A nanobody against an alphaproteobacterial terminase

The binder covers two helical stretches of the terminase and the loop that joins them. This surface mixes aromatic side chains with small polar residues and charged groups of both signs. The target chain may be a single domain of the protein, and the binder is a 120-residue nanobody. All structures and binding outcomes here are computational estimates, with no measurement behind them.

Target sequence: MTRLSEMPQATQAGILCNDPQFQKFAATKSGFRGGQFTAQAAAEYLRTTCKIKSRRDLNTDTDAQTNFNALQTEFDAWRGKIASQR

Starting nanobody: QVQLQESGGGLVQPGGSLRLSCAASGLTDNTYLMSWYRQAPGKERELVATTFIRTGVTQYADSVKGRFTISRDNAKNTVSLQMNSLKPEDTAVYYCNLKRYEGGRFYDYWGQGTQVTVSS

Here is the predicted structure of the unmutated complex.
Amino acid sequence: MTRLSEMPQATQAGILCNDPQFQKFAATKSGFRGGQFTAQAAAEYLRTTCKIKSRRDLNTDTDAQTNFNALQTEFDAWRGKIASQR
Amino acid sequence: QVQLQESGGGLVQPGGSLRLSCAASGLTDNTYLMSWYRQAPGKERELVATTFIRTGVTQYADSVKGRFTISRDNAKNTVSLQMNSLKPEDTAVYYCNLKRYEGGRFYDYWGQGTQVTVSS
């Protein structure tokens, strides 16, 4: 988590789309009970929720950055804030 | 204000086909998902198919793969579900759903439903 926040947001998004936990989160939020998106579908979910065509838009589009920050907060909430609570 | 209207339900014999449509209004962009859910009597509502409106990427429930096809017409903000090789177990009320993620909030919108009955 800390290392993710140190990277450009487009890079963070790319790592997230290949993260199995994010793929499960995206599937769950899209209504697929117990499912897991492919990396391709997780990328579409991210682009749709951030309102972008390409992940590199996260490096320059302020509205997209706000949407991405909100998405990351929702994902963190979904998986639990583990380090501070253990 | 987002509104969804389903149409195309009806009575069909086993092996037959139906095409459902869902028209969406009150939208300002195409950054959302549209899905079809169904609910049979005495059962929980279940997801059938979903599509990302901007790109057309889709996912299906295992029970309908190969038989149902979701498609979109972005010019009319309409999503369709082509249902082929229908079986009695497909009998249900079919609901259109729209999911929109904005400003850290997740918005869910539902249509009124359209009845599909597969019976001899």

Residues are numbered sequentially along each chain, not by an antibody scheme. In the starting model, the binder's CDR1 reaches target S30 and K51, forming a salt bridge to the latter through D29. CDR2 lies against target F32, F37, E44 and Y45, CDR3 meets target K29, S30 and T49, and framework L47 rests on the target's loop at G31 and F32. Every edit is to the binder, and each design is compared with its parent, the best design up to that point.

Design 1. F52→H changes a CDR2 residue that packs against target F37, E44 and Y45. The edit is predicted to impair binding, and the parent stays. No reliable pose emerges, so the histidine's contacts are unknown. Its ring is smaller and more polar than that of phenylalanine, and probably a poorer partner for the target's aromatic side chains.

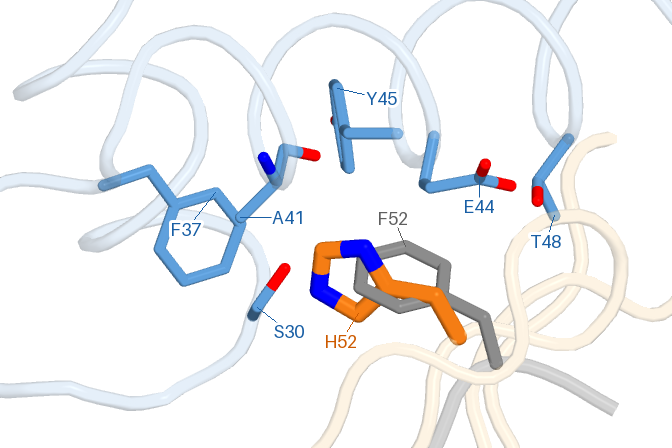
F52→H overlaid on the parent's pose near target F37, E44 and Y45, with the old side chain gray, the new one orange and target residues blue. Dashes in these pictures mark polar contacts in a single prediction; the text follows the consensus of the predictions, so the two can differ.

Design 2. R100→G removes a CDR3 side chain that has no consistent contact with the target. Predicted affinity is essentially unchanged, and the edit is not kept. The glycine makes no steady contact either. Elsewhere, binder Y32 settles against target T48 and binder F106 against T49, while binder L33 leaves target S30. The arginine appears to contribute little to this interface.

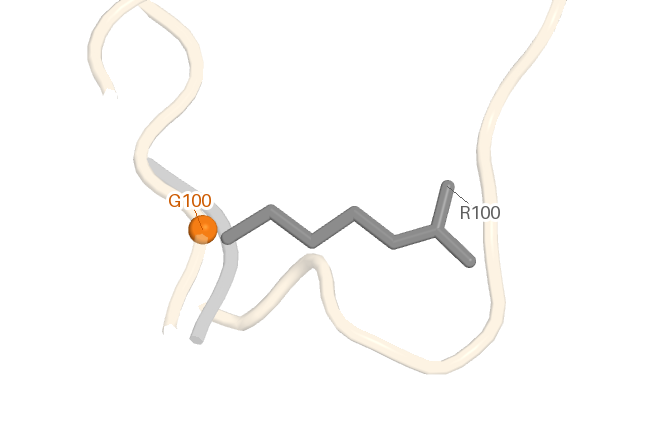
R100→G, with no target residue near enough to be drawn.

Design 3. T31→S + L33→H + R54→H alters CDR1 and CDR2 together. In the parent, T31 rests on target K51, L33 rests on target S30, and R54 hydrogen-bonds to the backbone of target I52. The calculation disfavors the combination, which is dropped. The complex cannot be modelled with confidence. Less nonpolar surface in CDR1 or shorter reach at position 54 could be responsible, but the effects cannot be separated.

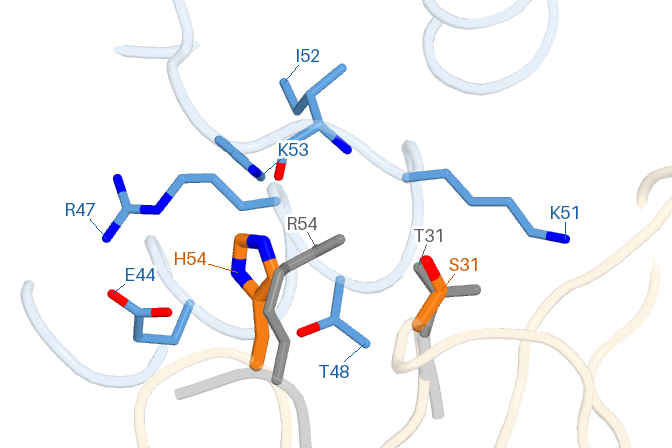
R54→H and T31→S, shown with target E44, R47, K51 and I52.

Design 4. Y32→L replaces a CDR1 tyrosine that only grazes target T48. Predicted affinity rises, and this design becomes the parent. The leucine packs against target E44 and T48, and the pose shifts. Binder K99 gains a hydrogen bond to the backbone of target S30 and binder F106 meets target T49, while binder L33 loses target S30 and binder F52 loses target Y45. Leucine probably fits against this face of the helix better than a long, rigid ring, allowing CDR3 to settle as well.

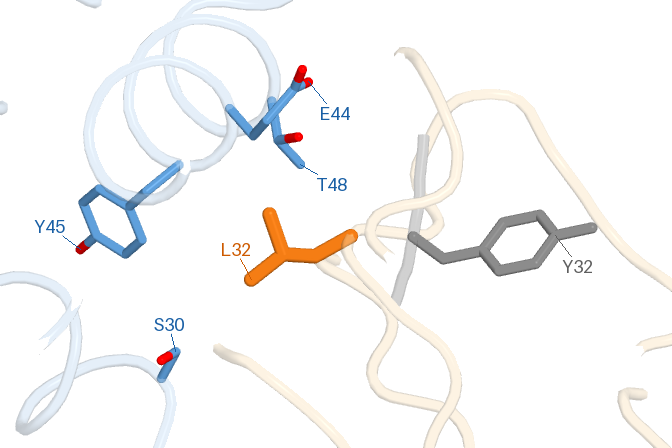
Y32→L beside target S30, E44, Y45 and T48.

Design 5. R54→D reverses the charge of a CDR2 residue that now only brushes target E44, R47 and I52. The modelled interaction gets much weaker, so the arginine stays. There is no dependable pose to inspect. A loss this large from so lightly engaged a position suggests that the new side chain is itself unfavorable, perhaps because its carboxylate is repelled by target E44.

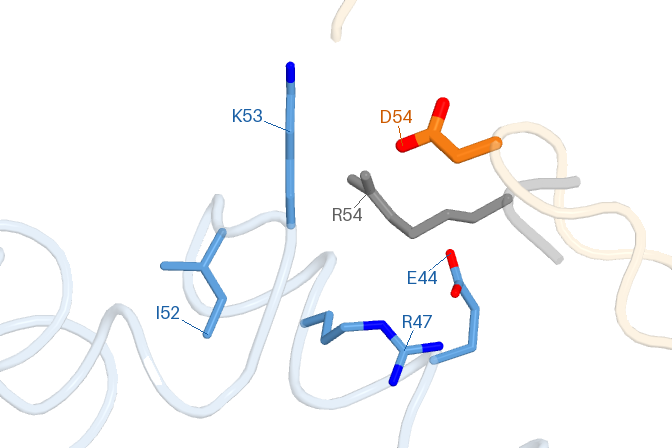
R54→D near target E44, R47 and I52.

Design 6. F52→I puts a branched aliphatic side chain in place of the ring that lies on target F37, A41 and E44. This is predicted to impair binding severely and is set aside. The model finds no convincing placement for the binder. Since isoleucine is also hydrophobic, the site seems to need more than nonpolar character, most likely the breadth of a flat, six-membered ring.

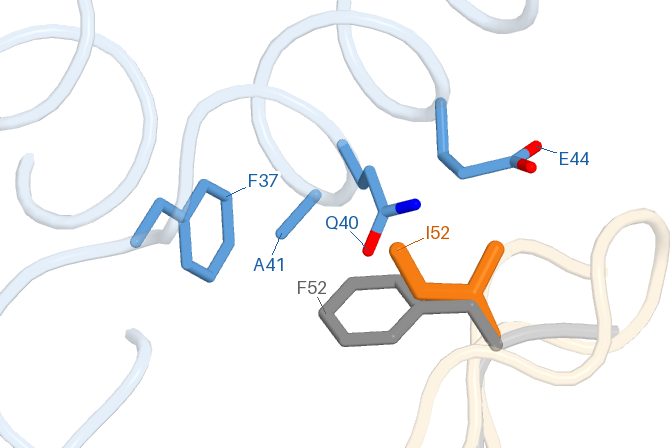
F52→I overlaid on the parent's pose, with target F37, Q40, A41 and E44.

Design 7. L32→V + F52→G + Q59→R changes one residue in CDR1 and two in CDR2. Beforehand, L32 packs on target E44 and T48, F52 on target F37, A41 and E44, and Q59 on target T38. Predicted affinity falls sharply, and none of the edits is kept. The pose is too uncertain to read. Removing the ring at 52 is a plausible cause, given designs 1 and 6, though the shorter valine and the added charge may also contribute.

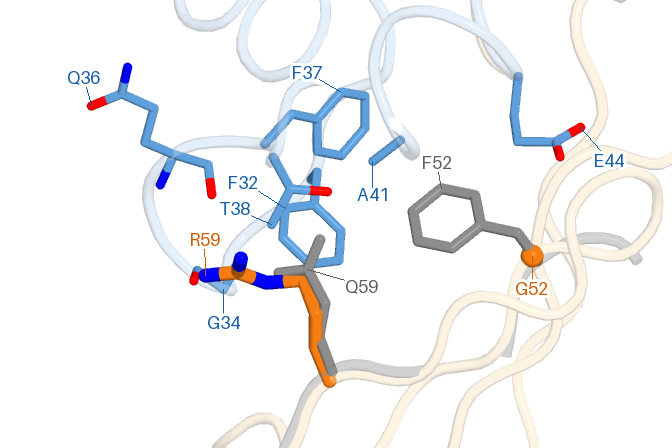
Q59→R and F52→G overlaid on the parent's pose near target F32, F37, T38, A41 and E44.

Design 8. T55→S takes a methyl group from a CDR2 residue that packs against target E44 and hydrogen-bonds to it. The edit is favored by the calculation and carried forward. Serine preserves those contacts and adds a hydrogen bond from its backbone to E44, and the backbone of binder R54 now bonds to the same glutamate. Losing the branch may let the loop draw closer around the carboxylate while keeping a hydroxyl available to it.

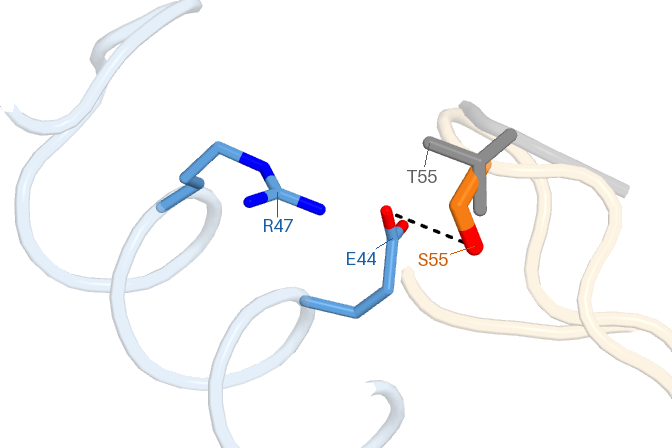
T55→S with target E44 and R47.

Design 9. Y101→S shortens the CDR3 residue that covers target T48 and T49. The modelled interaction weakens greatly, and the parent is retained. No trustworthy pose is obtained. Serine has a hydroxyl but little of tyrosine's reach or surface, so the ring's packing over the threonines is probably what matters.

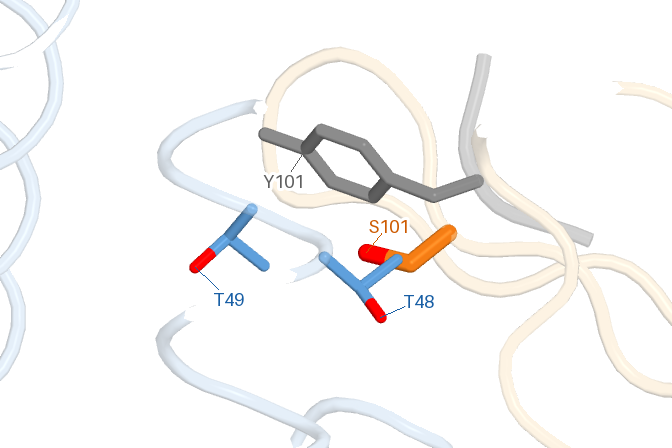
Y101→S overlaid on the parent's pose beside target T48 and T49.

Design 10. L32→Y + Y101→D + F106→R restores the original CDR1 tyrosine and puts charges in CDR3. In the parent, L32 touches target E44, Y45 and T48, Y101 touches target T48 and T49, and F106 touches target S30, Y45 and T49. The set is strongly disfavored by the calculation and is discarded. In a shifted pose, Y32 only skims target T48, D101 has no steady partner, and R106 hydrogen-bonds to target T49. Binder Q59 gains packing on target F32 and F37, but binder L33 leaves F32, and the backbone bonds from binder R54 and S55 to target E44 disappear. The new contacts apparently cannot offset these losses, although no single edit can be blamed.

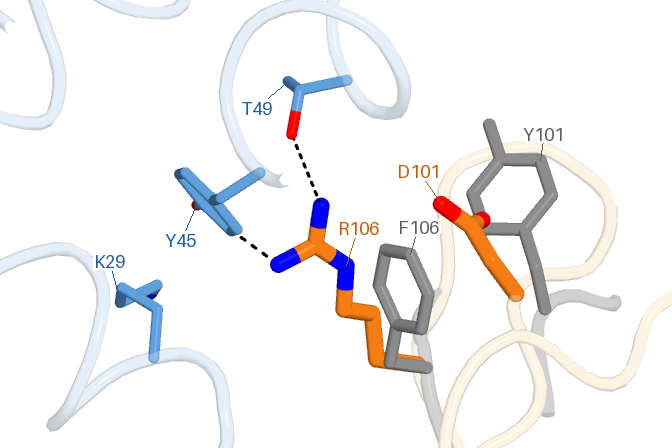
F106→R and Y101→D near target K29, Y45 and T49.

Design 11. L32→I swaps the CDR1 leucine, which packs on target E44, Y45 and T48, for its isomer. Predicted affinity drops steeply, so leucine remains. The binder has no well-defined pose. Size and hydrophobicity hardly change, which points to shape: isoleucine branches next to the backbone, where it may crowd the loop or fail to reach the helix as leucine does.

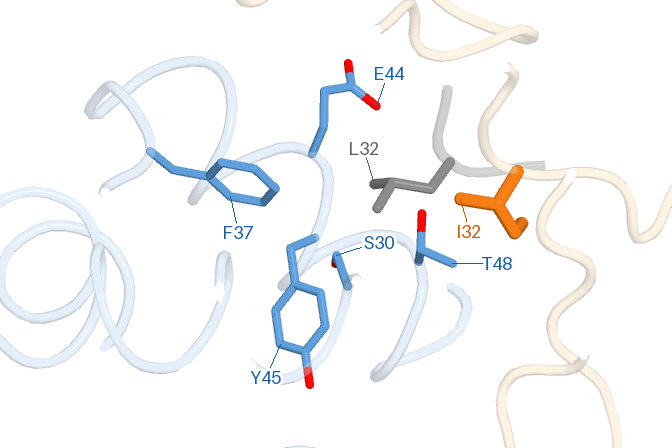
L32→I among target S30, F37, E44, Y45 and T48.

Design 12. F52→N + R54→H + Y101→Q edits CDR2 and CDR3. The parent's F52 lies on target F37, A41 and E44, and its Y101 on target T48 and T49. Its R54 bonds to target E44 through its own backbone and also to the backbone of target I52. Together the edits are predicted to impair binding heavily, and they are not adopted. No credible pose results. Exchanging both rings for polar amides is the likely difficulty, in line with the single edits at 52 and 101, and the histidine's part is unknown.

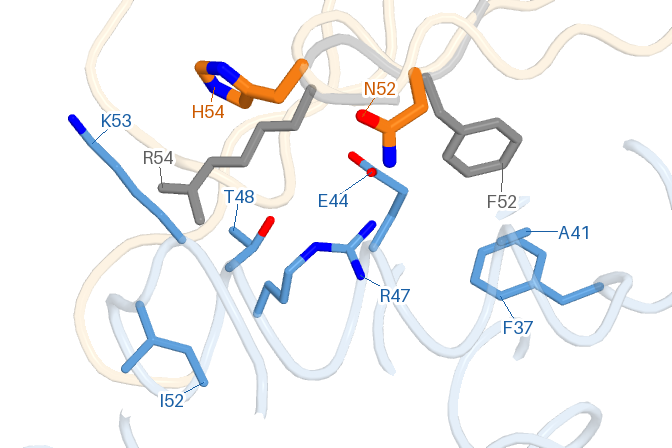
R54→H and F52→N overlaid on the parent's pose, with target F37, A41, E44, R47 and I52.

Design 13. L33→S + R54→S + V57→L shrinks two side chains and lengthens another. L33 in CDR1 rests on target F32. In CDR2, R54 bonds to target E44 and I52 as just described, and V57 rests on target Q40. The modelled interaction gets stronger, and all three edits pass into the new parent. S54 keeps the backbone bond to E44 and hydrogen-bonds to target R47 in place of I52, while L57 spans target Q40 and A41. S33 is only just in reach of target F32, but binder F52 and K99 now pack on it. Binder F106 gains target T48, and binder L32 loses target Y45. A neutral serine may suit the target's arginine better than another positive charge does, and leucine covers more of the helix, but the credit belongs to the set.

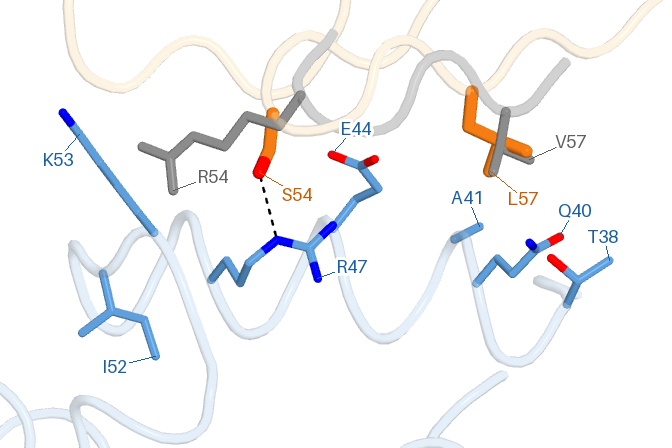
R54→S and V57→L with target Q40, A41, E44, R47 and I52.

Design 14. L32→P places proline at the CDR1 position that packs against target E44 and T48. The calculation disfavors it by a wide margin, and the parent stands. It yields no pose that can be interpreted. Proline lacks leucine's reach and constrains the backbone, and either property could disturb the fit against the helix.

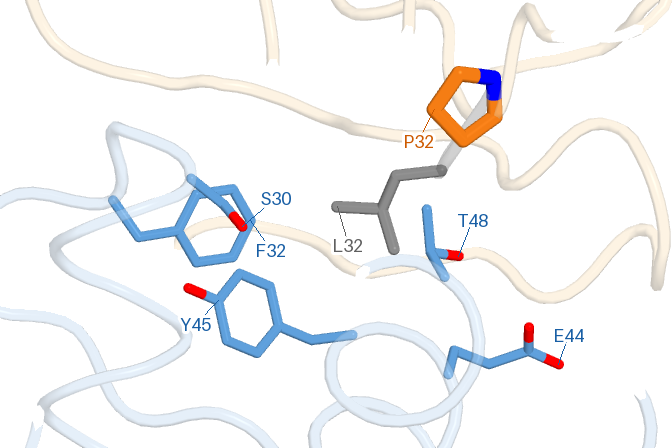
L32→P near target F32, E44, Y45 and T48.

Design 15. F52→Y + I53→Y + D108→N makes two changes in CDR2 and one in CDR3. F52 contacts target F32, F37, A41 and E44, I53 only lightly touches E44, and D108 has no stable contact. The combination is predicted to improve binding and becomes the parent. Y52 keeps A41 and E44 but no longer packs on the target's phenylalanines, Y53 remains marginal, and N108 hydrogen-bonds to the backbone of target S30. Binder S54 adds packing on target R47, binder L57 trades target A41 for E44, and binder Q59 hydrogen-bonds to target T38. Asparagine can donate to a backbone carbonyl where a charged aspartate cannot, which may help, though none of these edits is tested alone.

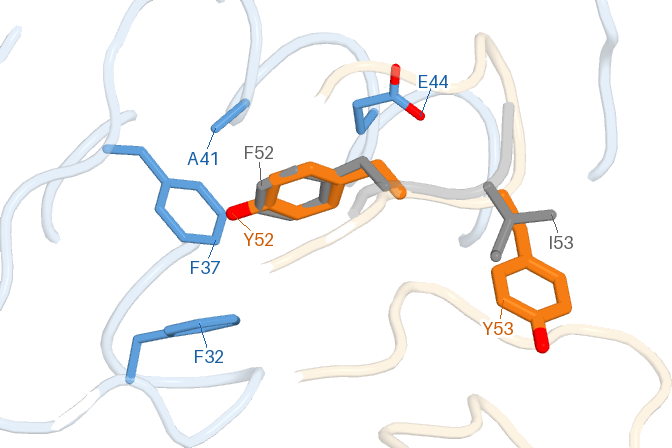
F52→Y and I53→Y with target F32, F37, A41 and E44.

Design 16. F106→V shrinks a CDR3 residue that packs against target K29, S30, Y45 and T49. Predicted affinity falls a long way, and the edit is rejected. The modelled placement is unreliable. Phenylalanine bridges the two helical stretches, and valine is probably too short to do the same.

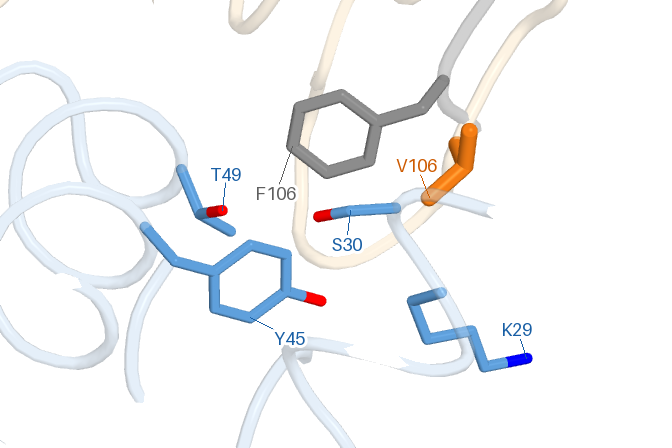
F106→V beside target K29, S30, Y45 and T49.

Design 15 is the best overall, with a confidently modelled interface and predicted binding far better than that of the starting nanobody. It carries Y32→L + L33→S + F52→Y + I53→Y + R54→S + T55→S + V57→L + D108→N.

Final nanobody: QVQLQESGGGLVQPGGSLRLSCAASGLTDNTLSMSWYRQAPGKERELVATTYYSSGLTQYADSVKGRFTISRDNAKNTVSLQMNSLKPEDTAVYYCNLKRYEGGRFYNYWGQGTQVTVSS

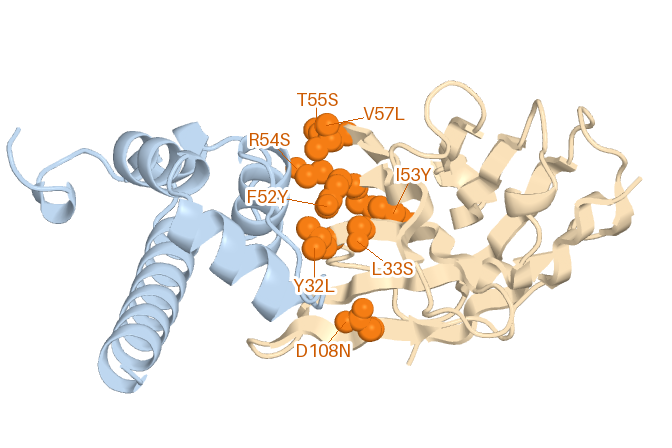
The whole final complex, with the target pale blue, the binder pale orange and side chains that differ from the start as orange spheres.

On this target, the predictions favor a binder that surrounds target E44 with both packing and hydrogen bonds. That means leucine at binder position 32, against target E44 and T48, and phenylalanine or tyrosine at 52, over target A41 and E44. Serine is preferred to threonine at 55, where it joins the backbone of 54 in bonding to the glutamate. In CDR3, the predictions favor large aromatic residues at 101, over target T49, and at 106, across target K29, S30, Y45 and T49.

Support is less direct for the binder's S54 beside target R47, L57 on target Q40 and E44, and N108 at the backbone of target S30, since each arrives with other edits. The final model also has binder K99 bonding to the backbone of target S30 and G31, binder Q59 bonding to target T38, and binder K99 and L47 packing on target F32. Binder position 100 appears to matter little.

The calculations argue against isoleucine, proline or a return to tyrosine at binder position 32, histidine or isoleucine at 52, aspartate at 54, and small side chains in place of the rings at 101 and 106.